# Reading a nanobody interface on a hemerythrin-like protein

A leucine flanked by acidic side chains marks a helical patch on our target, the hemerythrin-like domain-containing protein of a Rhodocyclaceae bacterium.

Target sequence: MSASSTPTDRDALRRGIANLDDQHAQIASLAREAEYLARAGYTPALHRLLNELSLRLKEHFDDEEALLEALDYEQLAHHSEAHLALIENLAELLMGVTRGAAAALDVQRFISSQLTAHFLSGDAAVDSFFQRVLHHT

Starting nanobody: QVKLQESGGGLVQPGESLTLSCAVSVRLLHKLNLGWYRQAPGKQREMVASISGDGSTDYLDSVKGRFTVSRDNTKNTVKLQMNSLKPEDTAIYYCNANLNVVGVNFDYWGQGTQVTVSS

Folding the sequences together gives this model.
Amino acid sequence: MSASSTPTDRDALRRGIANLDDQHAQIASLAREAEYLARAGYTPALHRLLNELSLRLKEHFDDEEALLEALDYEQLAHHSEAHLALIENLAELLMGVTRGAAAALDVQRFISSQLTAHFLSGDAAVDSFFQRVLHHT
Amino acid sequence: QVKLQESGGGLVQPGESLTLSCAVSVRLLHKLNLGWYRQAPGKQREMVASISGDGSTDYLDSVKGRFTVSRDNTKNTVKLQMNSLKPEDTAIYYCNANLNVVGVNFDYWGQGTQVTVSS
Repeated sequence: MSASSTPTDRDALRRGIANLDDQHAQIASLAREAEYLARAGYTPALHRLLNELSLRLKEHFDDEEALLEALDYEQLAHHSEAHLALIENLAELLMGVTRGAAAALDVQRFISSQLTAHFLSGDAAVDSFFQRVLHHT
Repeated sequence: QVKLQESGGGLVQPGESLTLSCAVSVRLLHKLNLGWYRQAPGKQREMVASISGDGSTDYLDSVKGRFTVSRDNTKNTVKLQMNSLKPEDTAIYYCNANLNVVGVNFDYWGQGTQVTVSS
């Protein structure tokens, strides 16, 4: 039974943010592997890896949004729209590649442009917010 | 911001039924453990019923068989069906949500709704 303790709540928050960072690292690793596999064209191995990337992204976005909502992040709705767009674009890419419509270059563009852009702009704002919450508490 | 809003309280006669409802304003309701607590005048708040994210339920012994808690994750609601009401069930009933995500724990409370069972 957990006691209501204020010190452990801040440590729990720091560990929770670190858990989100670990999820980012896992996604980055999958993205790098997907870019490498795409050099050989679209294969069943690449397809399986992109499906795993999709699952990891959904899990990460669910966890991140839940924590941001609980912390009353004011830009959550806008941030969530960006997450949905990424997931939908990846799903469309997977459907197009399954039908043979997309090329390996489309995979590389998704990762280098869309996914990276989200990490540079969206996640930077969230990281700044998390730092303010940690220092303010 | 996570907000809880109760409804459905009122005045009833012994043996009658009431359904309490709680609207939960959160995107990822499935991550919440939800429950109903009550507080009678001069008494401590006590858990009446709880329902976890996986659907597991627990009940205060004195309400088992009379009360049923349920959740509808598509409508973001939790309900308490209260049957065979007794005067001792008179209390303010509070909706409670507990969120645990990535090891971080948050606890939320509604404003309460009055249930009065008269003789």

Every structure and binding outcome here is computed; none is measured. Numbering runs sequentially along each chain, without an antibody scheme.

That leucine is target L67. In the starting model, the binder's CDR3 loop surrounds it with V101, V104 and F106, while CDR1 meets target D62, D63 and E69. Each step alters the parent sequence, the best binder so far, and substitutions carry forward only where stated.

## Step 1

Binder R27 lies against target E69 and L76, while binder L99 grazes target A66 and A70. Claim: R to G at position 27 with L to I at position 99 makes a better binder. Agree or disagree?

Result: Disagree; predicted binding is worse. No reliable pose emerges. Glycine may sacrifice useful packing, but either substitution could be responsible.

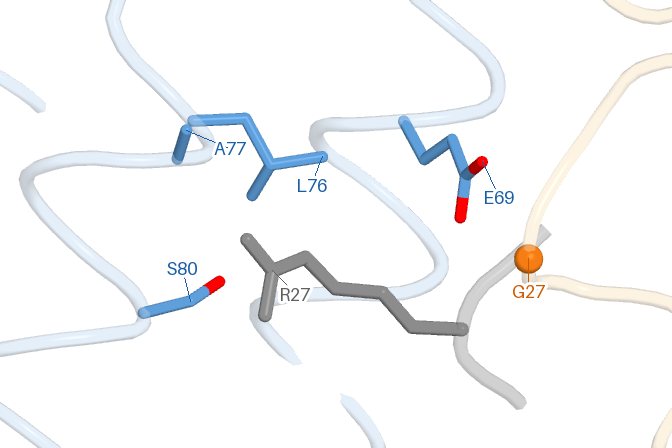
R to G at position 27, with the old side chain gray, the new residue orange, and target E69, L76, A77 and S80 blue. These views use one predicted model apiece and draw its polar contacts as dashes; the text follows the consensus of the predictions, so the two can differ.

## Step 2

Binder V26 touches target E69, binder V101 meets target D63, A66 and L67, and binder Y108 brushes target A70. Is binding worse or better with V to K at position 26, V to R at position 101 and Y to M at position 108?

Result: Far worse, in the prediction. The binder cannot be placed confidently. A long, charged residue may fit poorly beside target L67.

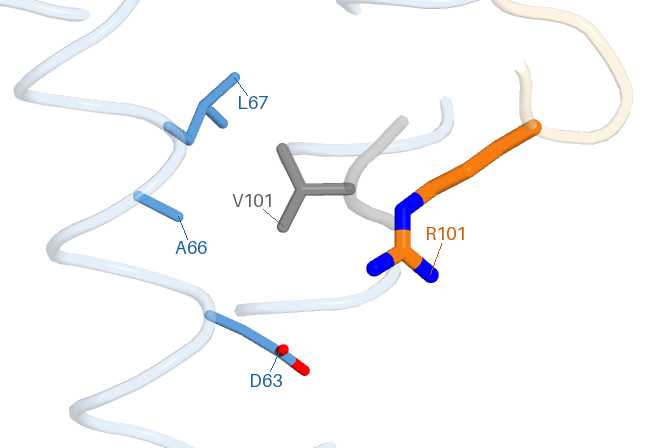
V to R at position 101, overlaid on the parent's pose, with target D63, A66 and L67.

## Step 3

Neither binder L29 in CDR1 nor D58 in CDR2 steadily touches the target. How do L to I at position 29 and D to N at position 58 affect the thermodynamic favourability of binding?

Result: It is predicted to go up, and both enter the parent sequence. Neither gains a steady contact, and binder V101 loses target A66, so the contacts do not explain the improvement.

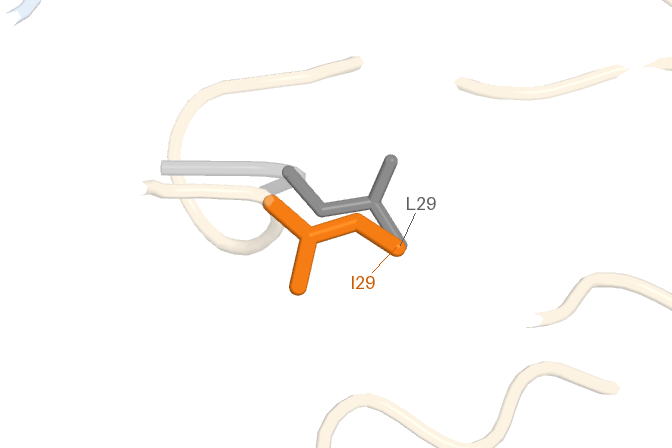
L to I at position 29, with no target residue close enough to draw.

## Step 4

Binder L99 now rests on target A66, binder F106 on target L67, A70 and L71, and binder Y108 on target S4 and S5. Do L to M at position 99, F to L at position 106 and Y to F at position 108 make a gain-of-binding variant?

Result: No, it loses predicted binding. Binder M99 only grazes target A66, binder L106 and F108 meet target A70, and binder V101 leaves target L67. Thinner cover over that leucine may contribute.

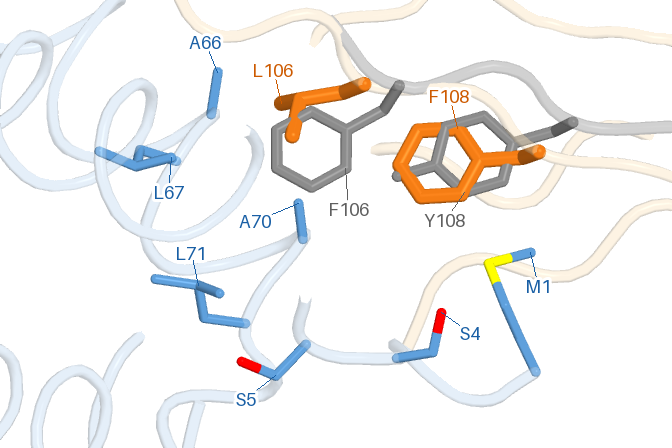
F to L at position 106 and Y to F at position 108, near target S4, S5, L67, A70 and L71.

## Step 5

Binder S52 and S56, in CDR2, have no lasting target contact. Might S to T at position 52 with S to I at position 56 bind more poorly?

Result: No; binding is expected to be similar, and neither is kept. The new residues also lack steady contacts, which may explain why.

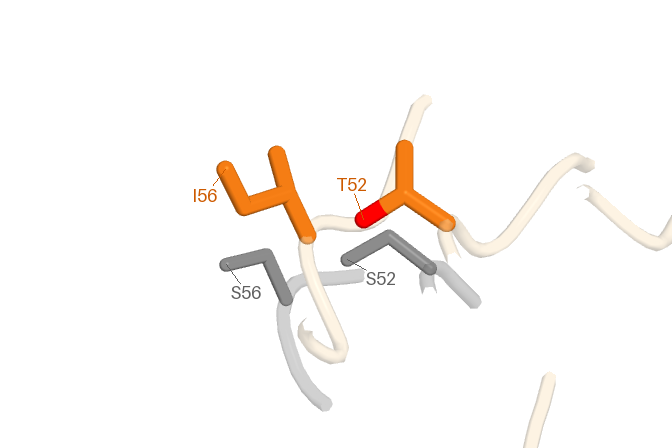
S to T at position 52 and S to I at position 56, with no target residue in range.

## Step 6

Binder K31 lies against target D62 and A66 and forms a salt bridge with D63; binder D107 skims target S4 and S5. What do K to W at position 31 and D to L at position 107 do to affinity?

Result: They sharply lower predicted affinity. No dependable pose is found. Removing a positive charge from an acidic patch is a plausible cause, though it is not tested alone.

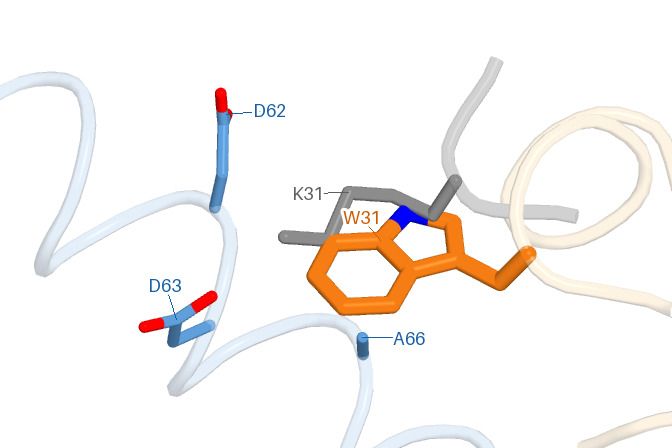
K to W at position 31, beside target D62, D63 and A66.

## Step 7

Binder L32 in CDR1 and S56 in CDR2 make no consistent target contact. Claim: L to Y at position 32 with S to I at position 56 improves binding. Agree or disagree?

Result: Agree; modelled binding is far better, and both join the parent sequence. Binder Y32 just reaches target E69, and binder I56 still has no steady partner. The neutral outcome with I56 in step 5 points toward the tyrosine, perhaps through loop shape, but so light a contact cannot explain the gain.

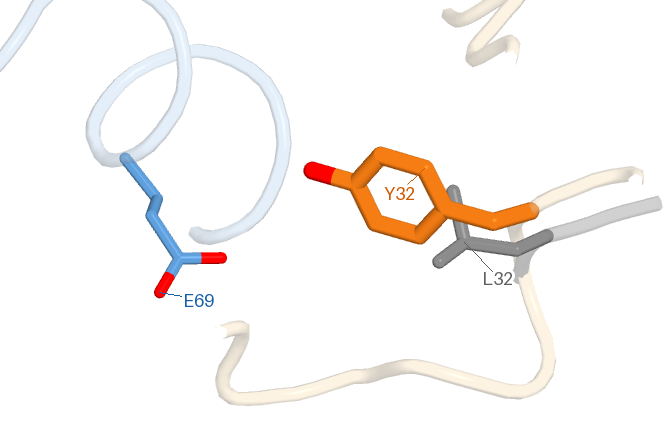
L to Y at position 32, near target E69.

## Step 8

Binder V102 nestles among target G16, N19, L20 and D63, and binder V104 touches target L67. Is binding worse or better with V to S at position 102 and V to I at position 104?

Result: Far worse, as computed. Binder S102 keeps a backbone hydrogen bond to target N19 but packs against G16 alone. Binder I104 adds target A12, L13 and G16, apparently too little to offset the lost packing.

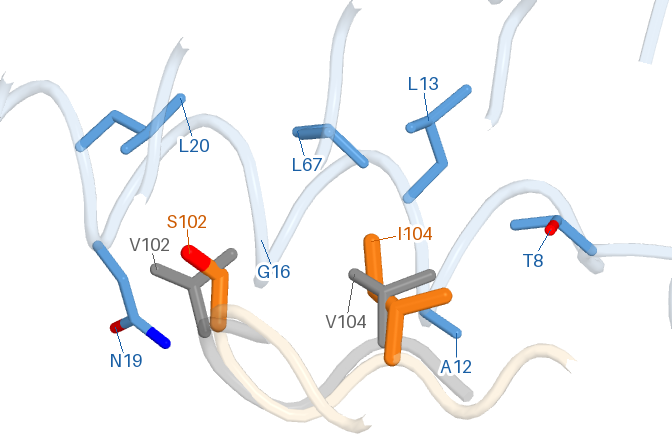
V to S at position 102 and V to I at position 104, with target A12, L13, G16, N19, L20 and L67.

## Step 9

Binder N105 has no steady partner, while F106 covers target L67, A70 and L71. How do N to S at position 105 and F to W at position 106 affect the favourability of binding?

Result: It goes down in the prediction. Tryptophan reaches the same residues, but binder V101 loses target D63 and L67. The larger ring may shift the loop.

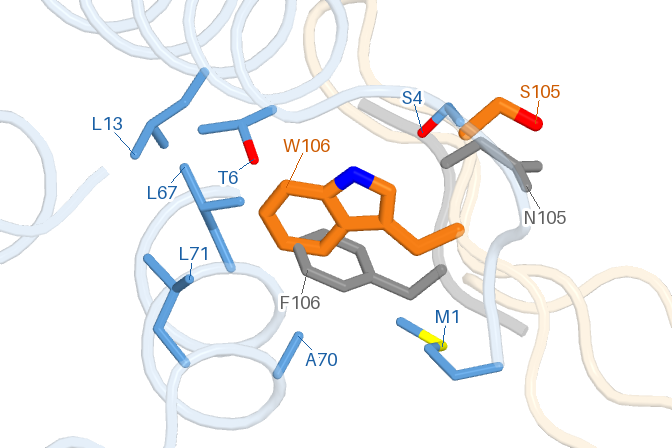
F to W at position 106 and N to S at position 105, near target L13, L67, A70 and L71.

## Step 10

Binder R27 lies along target E69 and L76 and hydrogen-bonds to S80; binder V101 sits on target D63 and L67. Should R to I at position 27 with V to K at position 101 count as a gain-of-binding variant?

Result: No, predicted binding falls steeply, and the pose is uncertain. Isoleucine cannot supply arginine's side-chain hydrogen bond, and lysine brings charge toward target L67. Either could hurt.

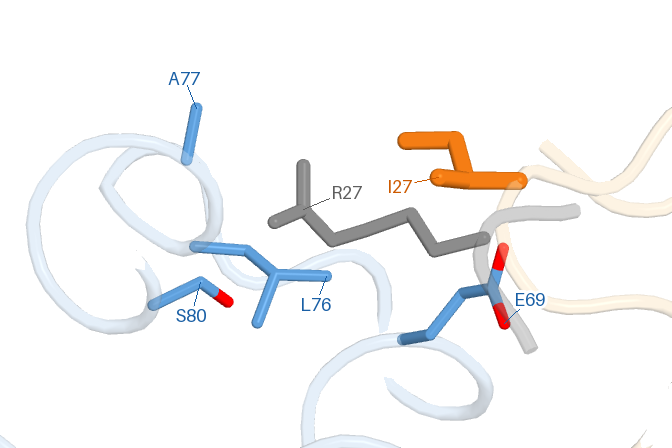
R to I at position 27, with target E69, L76, A77 and S80.

## Step 11

Binder V104 touches target L67, and binder D107 shares a backbone-to-backbone hydrogen bond with target S4. Might V to S at position 104 with D to L at position 107 bind more poorly?

Result: Yes, much poorer binding is expected. No convincing pose appears. Serine probably covers the leucine badly, although binder L107 also featured in the large loss of step 6.

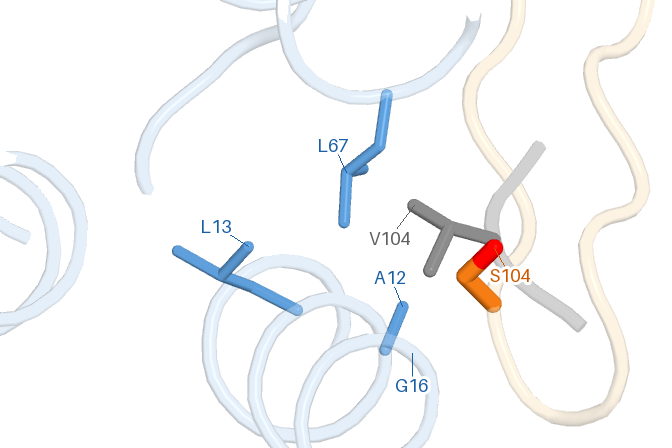
V to S at position 104, with target A12, L13, G16 and L67.

## Step 12

Binder Y32 brushes target E69, binder F106 covers target L67, A70 and L71, and binder Y108 meets target A3 and S4. What happens to affinity with Y to T at position 32, F to L at position 106 and Y to Q at position 108?

Result: Predicted affinity drops greatly. Binder T32 has no steady contact, L106 misses target L71, and binder Q108 moves to target S5. Binder K31 loses its salt bridge, though R27 gains bridges to target E65 and E69. Removing these rings together may unsettle both loops.

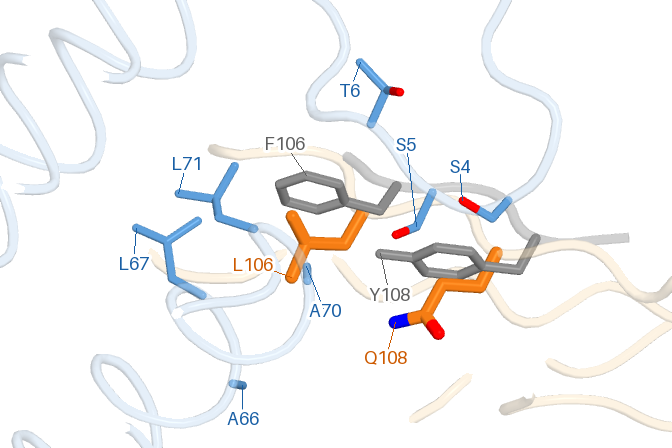
F to L at position 106 and Y to Q at position 108, near target S4, S5, L67, A70 and L71.

## Step 13

Binder L99 rests on target A66, and binder V102 against target G16, N19, L20 and D63. Claim: L to V at position 99 with V to T at position 102 binds better. Agree or disagree?

Result: Disagree; computed binding is far worse. Binder V99 loses its contact, while T102 keeps valine's partners and adds a hydrogen bond to the backbone of target G16. Shorter reach at 99 or a partly buried hydroxyl at 102 may outweigh that bond.

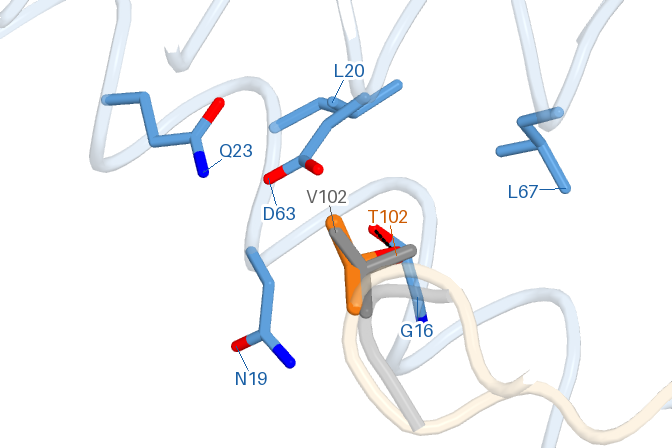
V to T at position 102, among target G16, N19, L20 and D63.

## Step 14

Binder L28 touches target D62, and binder L99 touches target A66. Is binding worse or better with L to I at position 28 and L to F at position 99?

Result: Far worse, by prediction. Both contacts persist and binder I28 adds target E65, but binder V101 and F106 lose target L67 and L71 respectively. The altered shapes may displace CDR3.

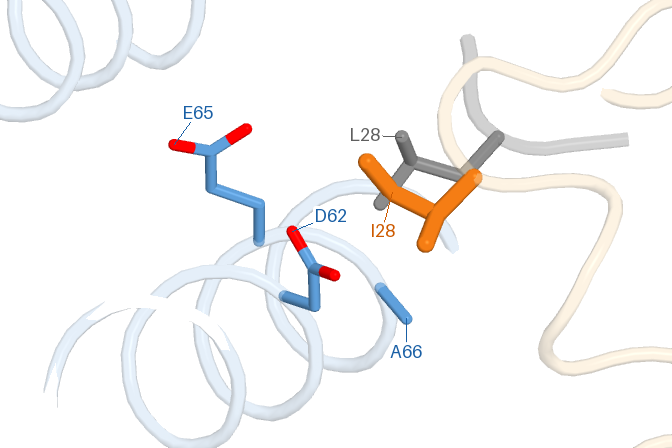
L to I at position 28, beside target D62, E65 and A66.

## Step 15

Take the same binder leucines, on target D62 and A66. How does L to I at both positions 28 and 99 affect the favourability of binding?

Result: It goes down steeply in the model. Binder I28 keeps target D62, while binder I99 only skims target A66. Branching near the backbone may suit one or both positions poorly.

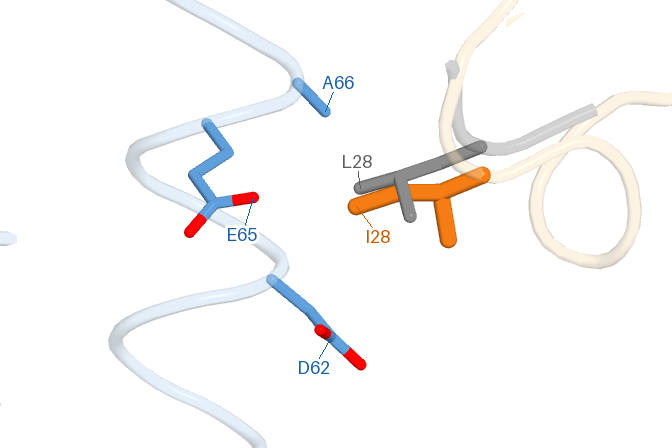
L to I at position 28, with target D62, E65 and A66.

## Step 16

Binder L99 meets target A66, and binder Y108 lies on target A3 and S4. Is L to I at position 99 with Y to D at position 108 a gain-of-binding variant?

Result: No, a large loss is predicted. Binder I99 hardly reaches target A66, binder D108 has no steady contact, and binder V102 leaves target L20. Looser CDR3 packing is a likely reason.

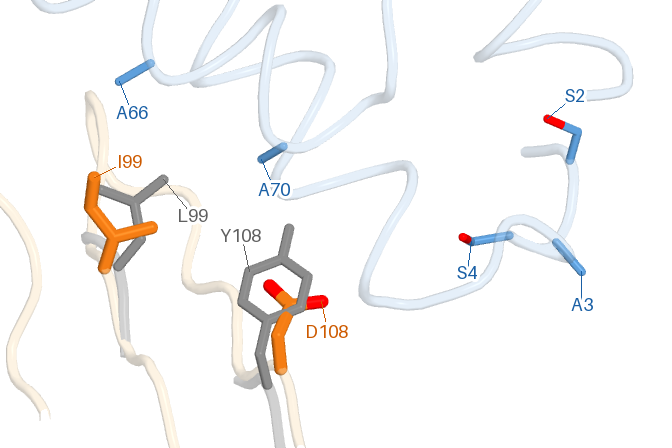
Y to D at position 108 and L to I at position 99, with target S2, A3, S4, A66 and A70.

## Step 17

Binder V26 grazes target E69; binder V102 meets target G16, N19, L20 and D63; binder F106 covers target L67, A70 and L71. Might V to A at position 26, V to L at position 102 and F to L at position 106 weaken binding?

Result: No; better binding is expected, and all three enter the parent sequence. Binder A26 still grazes target E69, binder L102 trades target G16 for Q23, and binder L106 settles on target A66 and A70. Binder K31 switches its salt bridge to target D62. Longer nonpolar reach at 102 may help, though no variant isolates it.

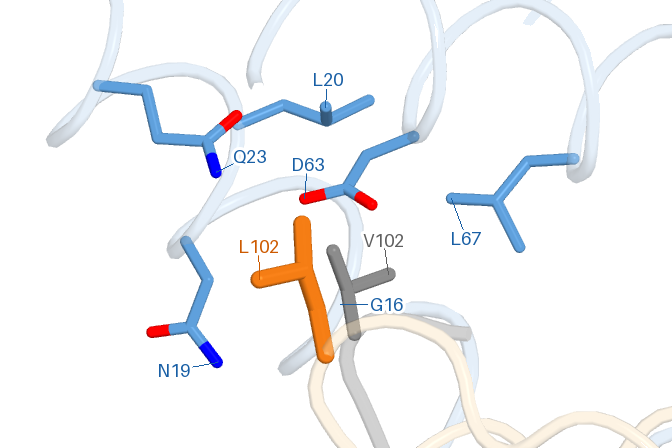
V to L at position 102, among target G16, N19, L20, Q23 and D63.

## Step 18

Binder V101 touches target D63 and L67; binder L102 meets target N19, L20, Q23 and D63; binder L106 rests on target A66 and A70. What do V to N at position 101, L to N at position 102 and L to Y at position 106 do to affinity?

Result: They lower predicted affinity. New hydrogen bonds link binder N101 to target D63, binder N102 to target G16 and N19, and binder Y106 to the backbone of target L67. Yet binder positions 101, 102 and 104 lose their packing on the target leucines, a cost those bonds probably fail to repay.

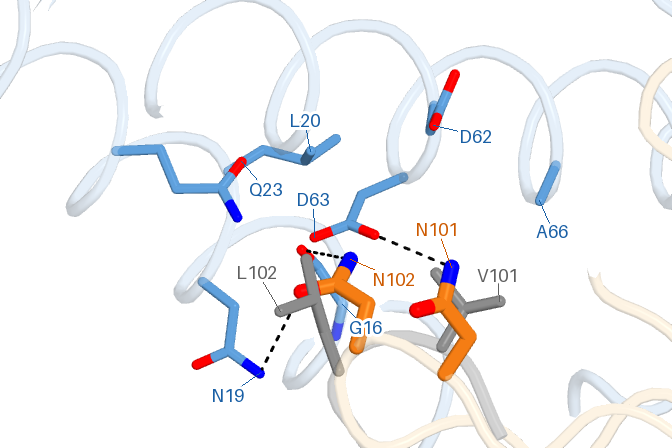
L to N at position 102 and V to N at position 101, with target G16, N19, L20 and D63.

## What this target wants

The best design comes from step 17 and is predicted to bind far better than the start, with a confidently modelled interface. It carries A26, I29, Y32, I56, N58, L102 and L106.

Final nanobody: QVKLQESGGGLVQPGESLTLSCAVSARLIHKYNLGWYRQAPGKQREMVASISGDGITNYLDSVKGRFTVSRDNTKNTVKLQMNSLKPEDTAIYYCNANLNVLGVNLDYWGQGTQVTVSS

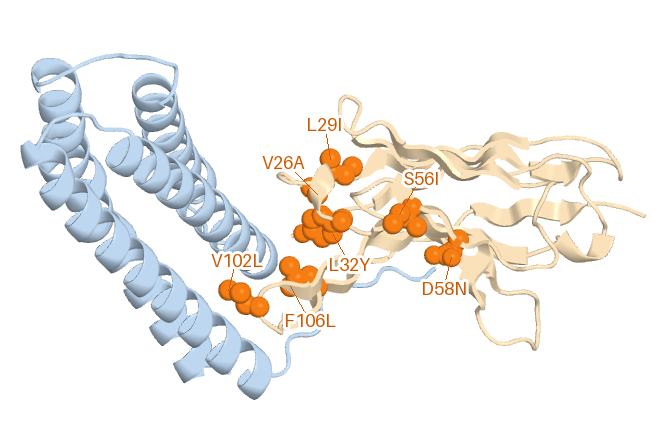
The final complex, with the target pale blue, the binder pale orange and side chains that differ from the start as orange spheres.

The predictions favour nonpolar side chains in CDR3: binder V101 and V104 on target L67, binder L102 against target L20, and leucine or phenylalanine at 106 over target A70. In CDR1 they favour keeping R27 along target E69, L76 and S80, and binder L28 and positively charged K31 by target D62. Binder L99, D107 and Y108 are worth retaining, as are I29, Y32, I56 and N58, which accompany predicted gains despite little direct contact.

The predictions disfavour variants with polar or charged residues at 101, 102 or 104, without the positive charge at 27 or 31, or with a replacement for L99. Extra hydrogen bonds do not rescue those that lose nonpolar packing. Because the substitutions come in groups, each single-position preference remains an inference.